# Redesigning an antibody Fv against a DUF1806 protein

## The starting design

The starting design was an antibody Fv directed at a DUF1806 domain-containing protein from Bacillales. All structures and shifts in binding described here were computed, and none was checked by measurement.

Target sequence: MKPIVKDAVQQSLEQFLNQPVYIHLETTTGAYSAHRDPNNMTVVAYIRNAKVKYSQAKIKGQGPFRVGLKSEDGWIYAEGLTDFTIDENGALLLAGYLPGGKLAISLQISTDPFPV

Starting Fv: VH: EVQLQQSGPELVQPGASVKISCKTSGYSSTVKLIHWVKQSHGKSLEWIGGINVKKGETSYKQSFKDKATLTVDKSSSTAYMELNSLTSEDSAVYYCATLFFNYWGQGTLVTVSA VL: DILLTQSPAILSVSPGERVSFSCRASQSVLSFLHWFQQRINGSPRLLIEYGSLRESGIPSRFSGSGSGTDFTLTINSVESEDIADYYCQQNRFLPLTFGSGTKLEIK

Predicted structure:
């Protein structure tokens, strides 16, 4: 993972426009709670391999960043993003890390399904 | 850690063809695209083209469209570049590289004899 | 085609000096400019992505800045192992293009 470059993320987001893609979106209070109190139960809520088609996508901010994906009847938003990778398959992997390196949010986009 | 291993040096006569290989290996099982780059002695790097490893789709710099042919063998994870109708202008080191140019082959020296 | 003009062609400096390499694009490449090092008889090595992001394993003495048309690679204290040719490269537009290079020499 490397610090977000807006132009690179924006270009990658645009490569996925108007076609079916797989989305991974994860937020976790458990990782956040465990950072403050390691005895807290981890609570994870996430979407894995939801198939979506979006017609618009935008990255905004100066750090941390927000990504919005516009579907026909709604939006997918991920905020607090700090880092990205575009892997050798062209999948876009976005993450938001807190100080100290704890993951708080992840948004991943691929034309191929993610491993279960 | 992707590794790119190119075929060895070629000494060829004018008018001949040569086919250079670039085999990918390492922990990453997938490479989306292989670029090919020419470097003549004492000169800068020149992009020849690229090939999508999964789909076989190619992109070429216009000046290389009639000179170079890019192919891939998915079963061996090997990309190929064939150079045809060789002249002394084609004498160079040829590199393959991954999509982001973060992994490069060791280079293949092609010498076209006079 | 996007022309990348590197200046100067040769930099000759003493060990420990700060040195800067210039790359100017004929039109805006946004952040899509990257820097490479090539030692004698070696393959090119990616140093800096997107104008400013240092690749893993690259010493912290290397830094990059700029966007649009004007980009700078800086070595804040040159070491003898930095003797090499340095190239900029853009990938905003096809064909991909490289600059003419700057040779770094140590006095």
């Amino acid at each position: 993972m490397k610090p977000i470059v807006k132009d690179a993320v924006q270009q990658s987001l645009e490569q996925f426009l108007n076609q079916p893609v797989y989305i991974h979106l994860e937020t976790t209070t458990g990782a956040y709670s465990a950072h403050r109190d390691p005895n807290n139960m981890t609570v994870v809520a996430y979407i894995r391999n939801a198939k979506v088609k979006y017609s618009q996508a935008k990255i905004k901010g100066q750090g941390p960043f927000r990504v919005g994906l516009k579907s026909e009847d709604g939006w997918i938003y991920a905020e607090g993003l700090t880092d990205f990778t575009i892997d050798e398959n062209g999948a876009l992997l976005l993450a938001g890390y807190l100080p100290g390196g704890k993951l708080a949010i992840s948004l991943q986009i691929s034309t191929d399904p993610f491993p279960v | 850690e992707v590794q790119l291993q190119q075929s060895g040096p070629e000494l060829v006569q004018p008018g001949a063809s040569v086919k250079i290989s670039c085999k990918t290996s390492g922990y990453s099982s997938t490479v989306k695209l292989i670029h090919w780059v020419k470097q003549s002695h004492g000169k800068s790097l020149e992009w020849i083209g690229g090939i999508n490893v999964k789909k076989g789709e190619t992109s070429y710099k216009q000046s290389f469209k009639d000179k170079a042919t890019l192919t891939v063998d998915k079963s061996s994870s090997t990309a190929y570049m064939e150079l045809n109708s060789l002249t002394s202008e084609d004498s160079a080191v040829y590199y393959c590289a991954t999509l982001f140019f973060n992994y490069w082959g060791q280079g293949t020296l092609v010498t076209v004899s006079a | 085609d996007i022309l990348l003009t590197q200046s100067p062609a040769i930099l000759s400096v003493s060990p420990g000096e700060r040195v800067s390499f210039s790359c100017r694009a004929s039109q805006s490449v946004l952040s899509f400019l990257h820097w490479f090092q090539q030692r004698i008889n070696g393959s090119p090595r990616l140093l800096i992505e997107y104008g400013s992001l240092r690749e893993s394993g690259i010493p912290s003495r290397f830094s990059g800045s700029g966007s649009g048309t004007d980009f700078t690679l800086t070595i804040n204290s040159v070491e003898s192992e930095d003797i090499a040719d340095y190239y900029c490269q853009q990938n905003r537009f096809l064909p991909l293009t490289f600059g003419s290079g700057t040779k770094l020499e140590i006095k």

Numbering is sequential along each chain. Binder residues are marked HC (heavy chain) or LC (light chain), and unmarked residues belong to the target.

The light chain lay against the target's N-terminal region. LC L30, LC S31 and LC F32 gathered around a helix carrying D7, A8 and Q11. LC Y50 and LC L53 covered V5, while framework residue LC E49 formed a salt bridge with K2. On the heavy chain, HC F100 rested on strand residue I86, HC K32 met the loop at E88 and N89, and HC K54 paired with D112.

Each trial altered the baseline, meaning the best design up to that point.

## Trial 1: LC E55->D

The change LC E55->D was predicted to leave binding about the same. This CDR-L2 glutamate only grazed K2, and the shorter aspartate made no lasting contact, so there was apparently little to lose.

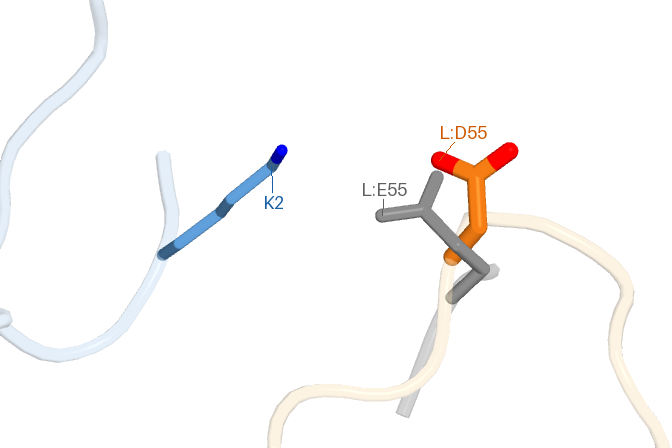
LC E55->D near target K2, with the old side chain in gray, the new one in orange and target residues in blue. In every panel, a dashed line is a polar contact in that particular model; only those that persist from model to model count as bonds in the text.

## Trial 2: HC K54->S and LC L53->T

Together, HC K54->S and LC L53->T greatly hurt predicted binding. The CDR-H2 lysine had formed the salt bridge with D112, and the CDR-L2 leucine had lain against K2 and V5. Serine has no charge and threonine offers less nonpolar surface, so either could have been responsible. The variant could not be placed reliably on the target.

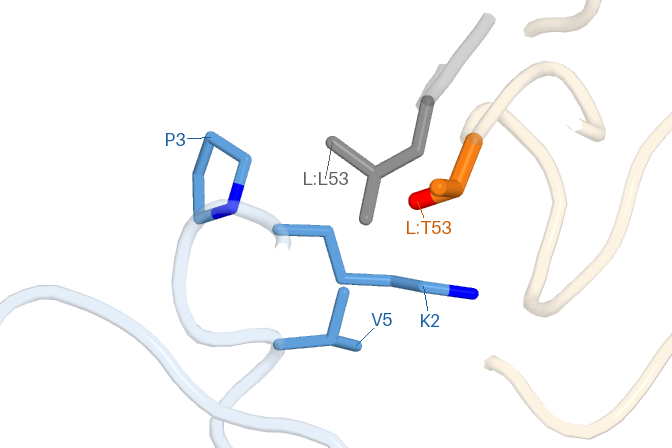
LC L53->T with target K2, P3 and V5.

## Trial 3: LC S31->I

The LC S31->I variant was severely impaired in modelled binding. In CDR-L1, the serine had hydrogen-bonded to D7 through both backbone and side chain. No dependable binding position emerged for the variant, but isoleucine lacks the hydroxyl and probably crowded the aspartate.

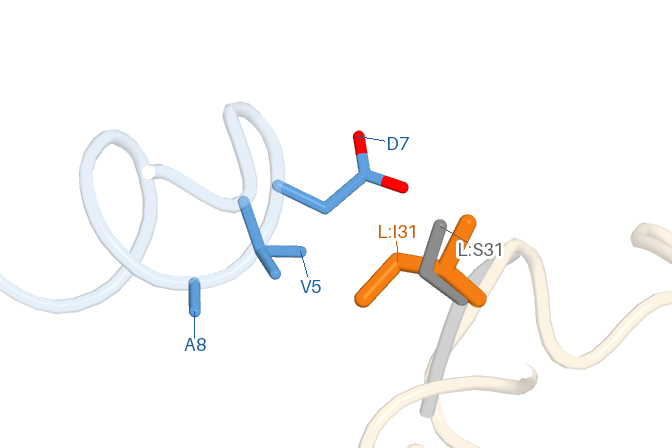
LC S31->I laid onto the baseline pose, with target V5, D7 and A8.

## Trial 4: LC L53->G

On its own, LC L53->G made for a far worse predicted binder, with no well-defined pose. Glycine removed the side chain that had covered V5 and K2, and it may also have loosened the loop. This suggested that nonpolar bulk mattered here, in keeping with trial 2.

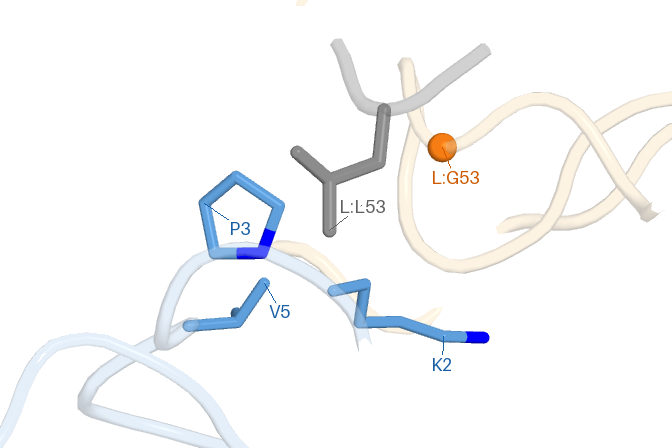
LC L53->G with target K2, P3 and V5.

## Trial 5: HC S28->E

For HC S28->E, the calculation indicated little difference. The CDR-H1 serine had only brushed E88, and the glutamate made no persistent contact. HC K32 traded its backbone hydrogen bond with E88 for packing, and HC F100 gained contact with D87 and E88, shifts that may have offset one another. The baseline was retained.

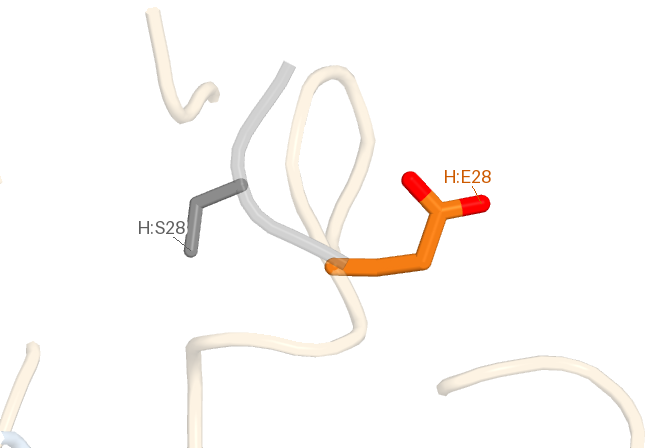
HC S28->E, with the old binder laid onto the new pose and no target residue near enough to draw.

## Trial 6: HC N52->D

Introducing HC N52->D was expected to tighten binding, and the variant became the baseline. Neither residue at this CDR-H2 position touched the target consistently. Elsewhere, however, HC Y103 now lay against E88, and LC Y50 reached strand residue F84. The benefit was presumably indirect, and the contacts did not reveal how the new charge produced it.

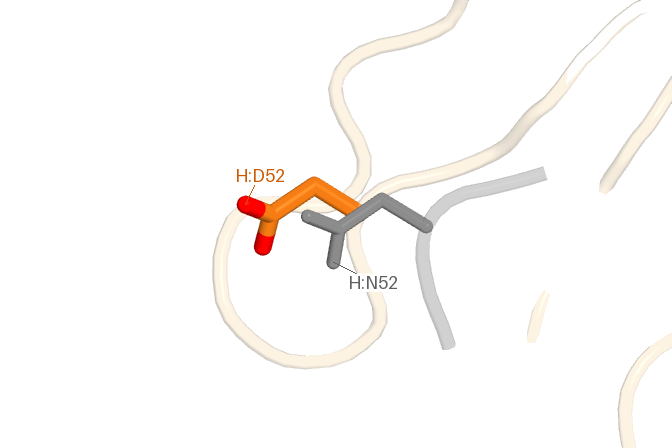
HC N52->D, with no target residue within drawing range.

## Trial 7: LC L30->E and LC S52->K

The pair LC L30->E and LC S52->K helped predicted binding, and both were carried forward. The CDR-L1 glutamate lay against D7 as leucine had, but brought two negative charges close together, which is normally unfavorable. In CDR-L2, neither serine nor lysine held a contact with the target. The contacts did not explain the gain, and neither change could be credited alone.

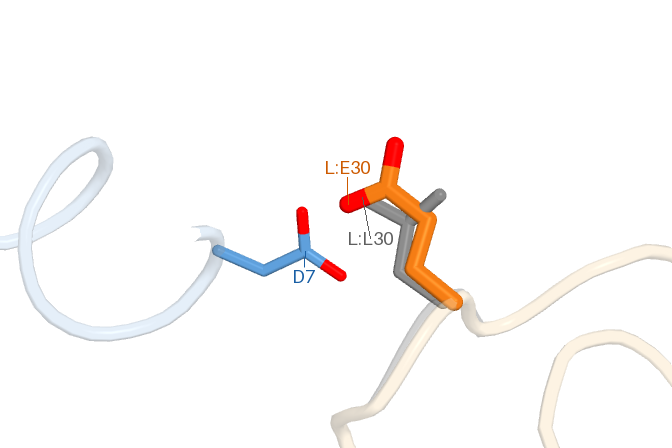
LC L30->E beside target D7.

## Trial 8: HC L33->I

Modelled binding of the HC L33->I variant was essentially unchanged, so leucine stayed. The two side chains are nonpolar isomers, and neither engaged the target steadily from this CDR-H1 position.

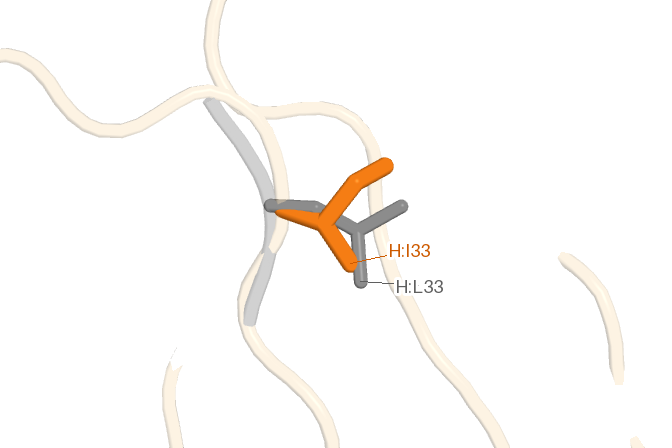
HC L33->I, with no target residue close enough to show.

## Trial 9: LC Y50->M

The change LC Y50->M produced a much poorer predicted binder. This CDR-L2 tyrosine had spanned V5, A8 and F84, a nonpolar patch where loop, helix and strand came together. The variant's position on the target was uncertain. Methionine is hydrophobic, but its flexible chain probably could not stand in for a broad, flat ring.

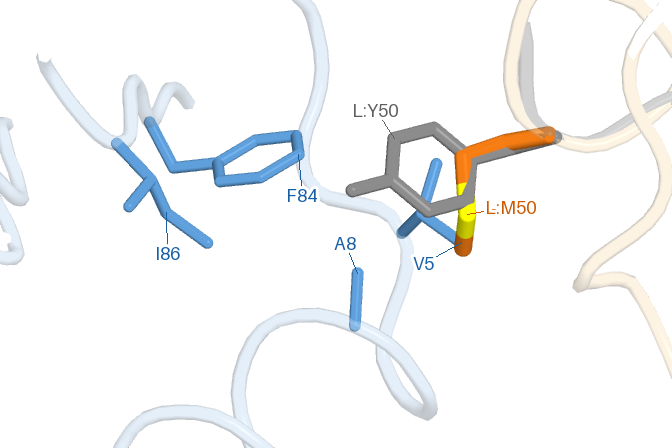
LC Y50->M laid onto the baseline pose, with target V5, A8, F84 and I86.

## Trial 10: HC Y103->Q

Binding with HC Y103->Q was computed to be weaker than the baseline's. The CDR-H3 tyrosine had rested against E88, whereas glutamine kept no regular contact. The ring seemed to supply a supporting surface that a flexible amide did not.

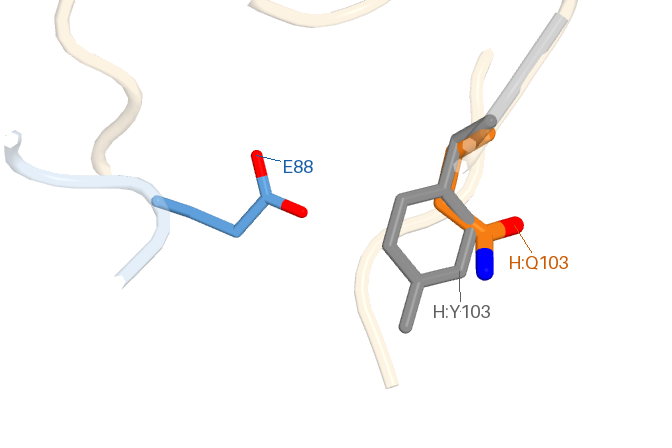
HC Y103->Q near target E88.

## Trial 11: LC Y50->H

The prediction for LC Y50->H was far worse than for the baseline, and no trustworthy pose was found. Histidine retained an aromatic ring, but a smaller and more polar one, likely ill suited to covering V5, A8 and F84.

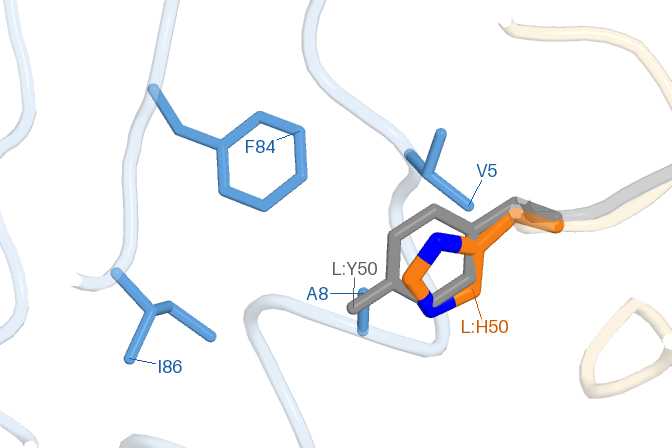
LC Y50->H superimposed on the baseline pose, with target V5, A8, F84 and I86.

## Trial 12: HC K32->Q and LC F32->L

Combining HC K32->Q with LC F32->L was expected to weaken binding greatly, and it left the pose unresolved. The CDR-H1 lysine had made a backbone-to-backbone hydrogen bond with E88 and lain against N89. The CDR-L1 phenylalanine had covered D7, A8 and Q11. Glutamine could in principle keep the backbone bond, but it removed a positive charge near an acidic loop, while leucine offered the helix less surface. Their effects could not be separated.

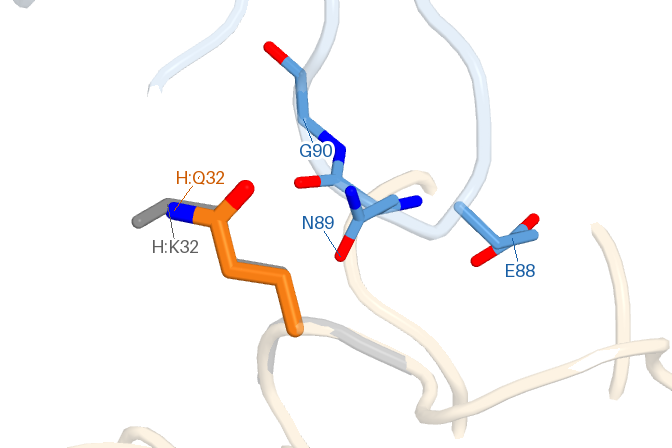
HC K32->Q with target E88, N89 and G90.

## Trial 13: LC Y50->S

The change LC Y50->S badly hurt modelled binding, again without a reliable pose. Serine kept a hydroxyl but gave up the ring that had covered V5, A8 and F84. Taken with methionine and histidine, it suggested that the patch needed a large aromatic side chain.

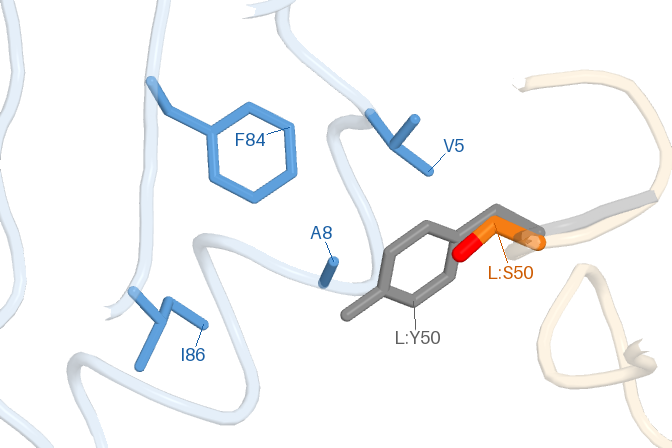
LC Y50->S overlaid on the baseline pose, with target V5, A8, F84 and I86.

## Trial 14: HC F100->N

The HC F100->N variant was improved in predicted binding and became the baseline. In CDR-H3, phenylalanine had simply rested on I86. Asparagine hydrogen-bonded to the backbone of I86 and D87, lay against E88, and bonded to that glutamate through its own backbone. HC L99 also gained a backbone hydrogen bond to E88, and LC E55 formed a salt bridge with K2.

This stretch of target evidently offered exposed backbone groups, which a small amide can satisfy and a phenyl ring cannot.

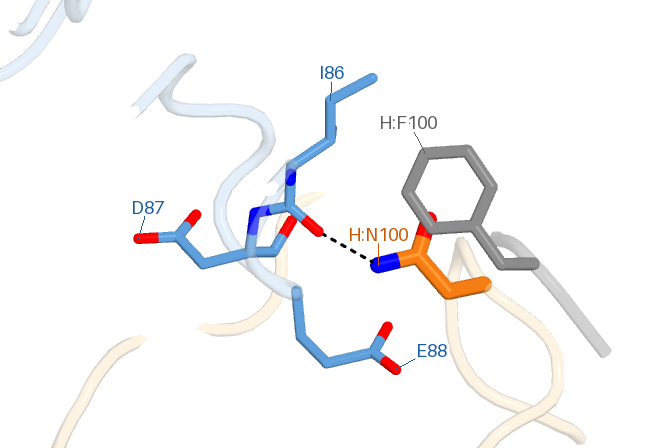
HC F100->N with target I86, D87 and E88.

## Trial 15: HC N100->H and LC E30->L

Making both HC N100->H and LC E30->L gave a worse predicted binder. Histidine lay against I86 and kept the bond to its backbone, but lost the links to D87 and E88. HC T98 and HC L99 also let go of E88, although HC N102 gained a hydrogen bond to it. The restored leucine still touched D7, now without the like charge. The thinner CDR-H3 network was a plausible cause, but the light-chain change may have contributed.

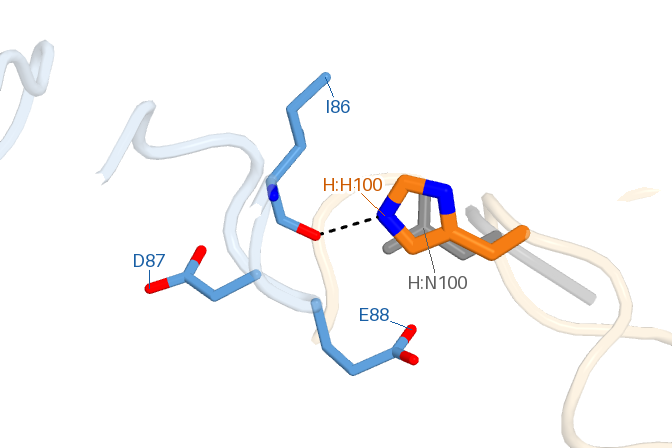
HC N100->H with target I86, D87 and E88.

## Trial 16: LC E55->Q

With LC E55->Q, computed binding was about equal to the baseline's, and glutamate was kept. The neutral glutamine gave up the salt bridge and only grazed K2. That bridge therefore seemed to add little, perhaps because LC E49 already paired with the same lysine.

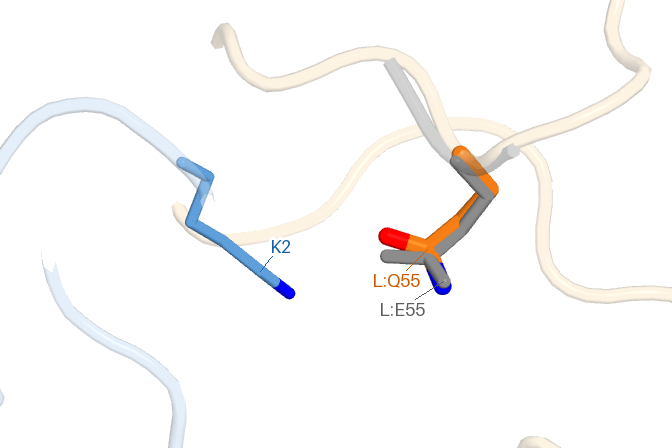
LC E55->Q near target K2.

## Trial 17: HC L99->N and HC Y103->H

For HC L99->N with HC Y103->H, the prediction was weaker binding. Histidine stayed against E88 and added a hydrogen bond, but the new asparagine lacked the backbone bond to E88 that leucine had made. HC N100 also lost its hold on D87 and E88. One new bond apparently did not repay this disturbance of CDR-H3, which could have come from either change.

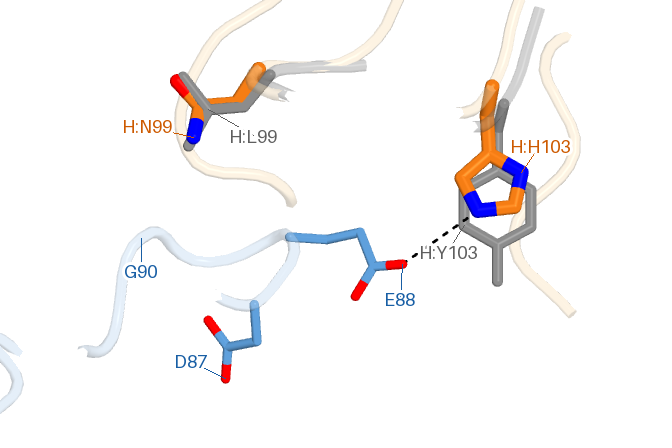
HC L99->N and HC Y103->H with target D87, E88 and G90.

## The resulting design

The best design was the one from trial 14, carrying HC N52->D, HC F100->N, LC L30->E and LC S52->K. It was predicted to bind far better than the starting design, and its interface was modelled with confidence.

Final Fv: VH: EVQLQQSGPELVQPGASVKISCKTSGYSSTVKLIHWVKQSHGKSLEWIGGIDVKKGETSYKQSFKDKATLTVDKSSSTAYMELNSLTSEDSAVYYCATLNFNYWGQGTLVTVSA VL: DILLTQSPAILSVSPGERVSFSCRASQSVESFLHWFQQRINGSPRLLIEYGKLRESGIPSRFSGSGSGTDFTLTINSVESEDIADYYCQQNRFLPLTFGSGTKLEIK

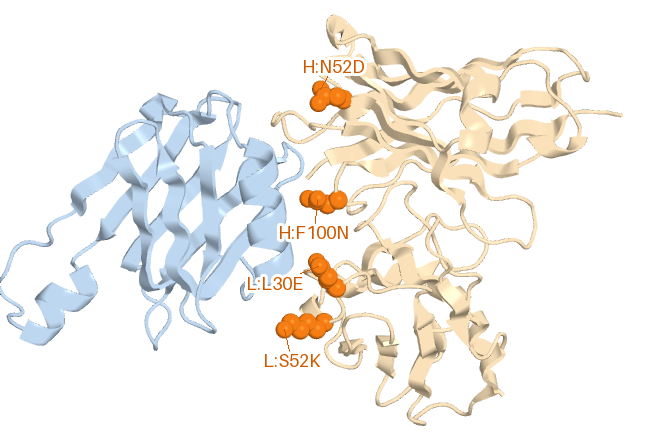
The whole final complex, with the target in pale blue, the binder in pale orange and the side chains that differ from the start as orange spheres.

## What the target wants from a binder

At the N-terminal region, the predictions favored a large aromatic at LC 50 over V5, A8 and F84, a substantial nonpolar side chain at LC 53 over K2, P3 and V5, and a small hydrogen-bonding residue at LC 31 beside D7. Each substitution tried at these positions came with a large predicted loss.

Along I86, D87 and E88, they favored hydrogen bonds from CDR-H3, with asparagine at HC 100, the backbone of HC L99 in place, and tyrosine at HC 103 against E88. Aspartate at HC 52 helped without a steady contact, and LC E30 with LC K52 was supported only as a pair. HC K32, HC K54 and LC F32 appeared worth keeping, though none was tested alone. HC 28, HC 33 and LC 55 tolerated the changes tried.

The predictions argued against shrinking the side chains over the V5 patch, putting nonpolar bulk at LC 31, and disturbing the CDR-H3 hydrogen bonds to D87 and E88.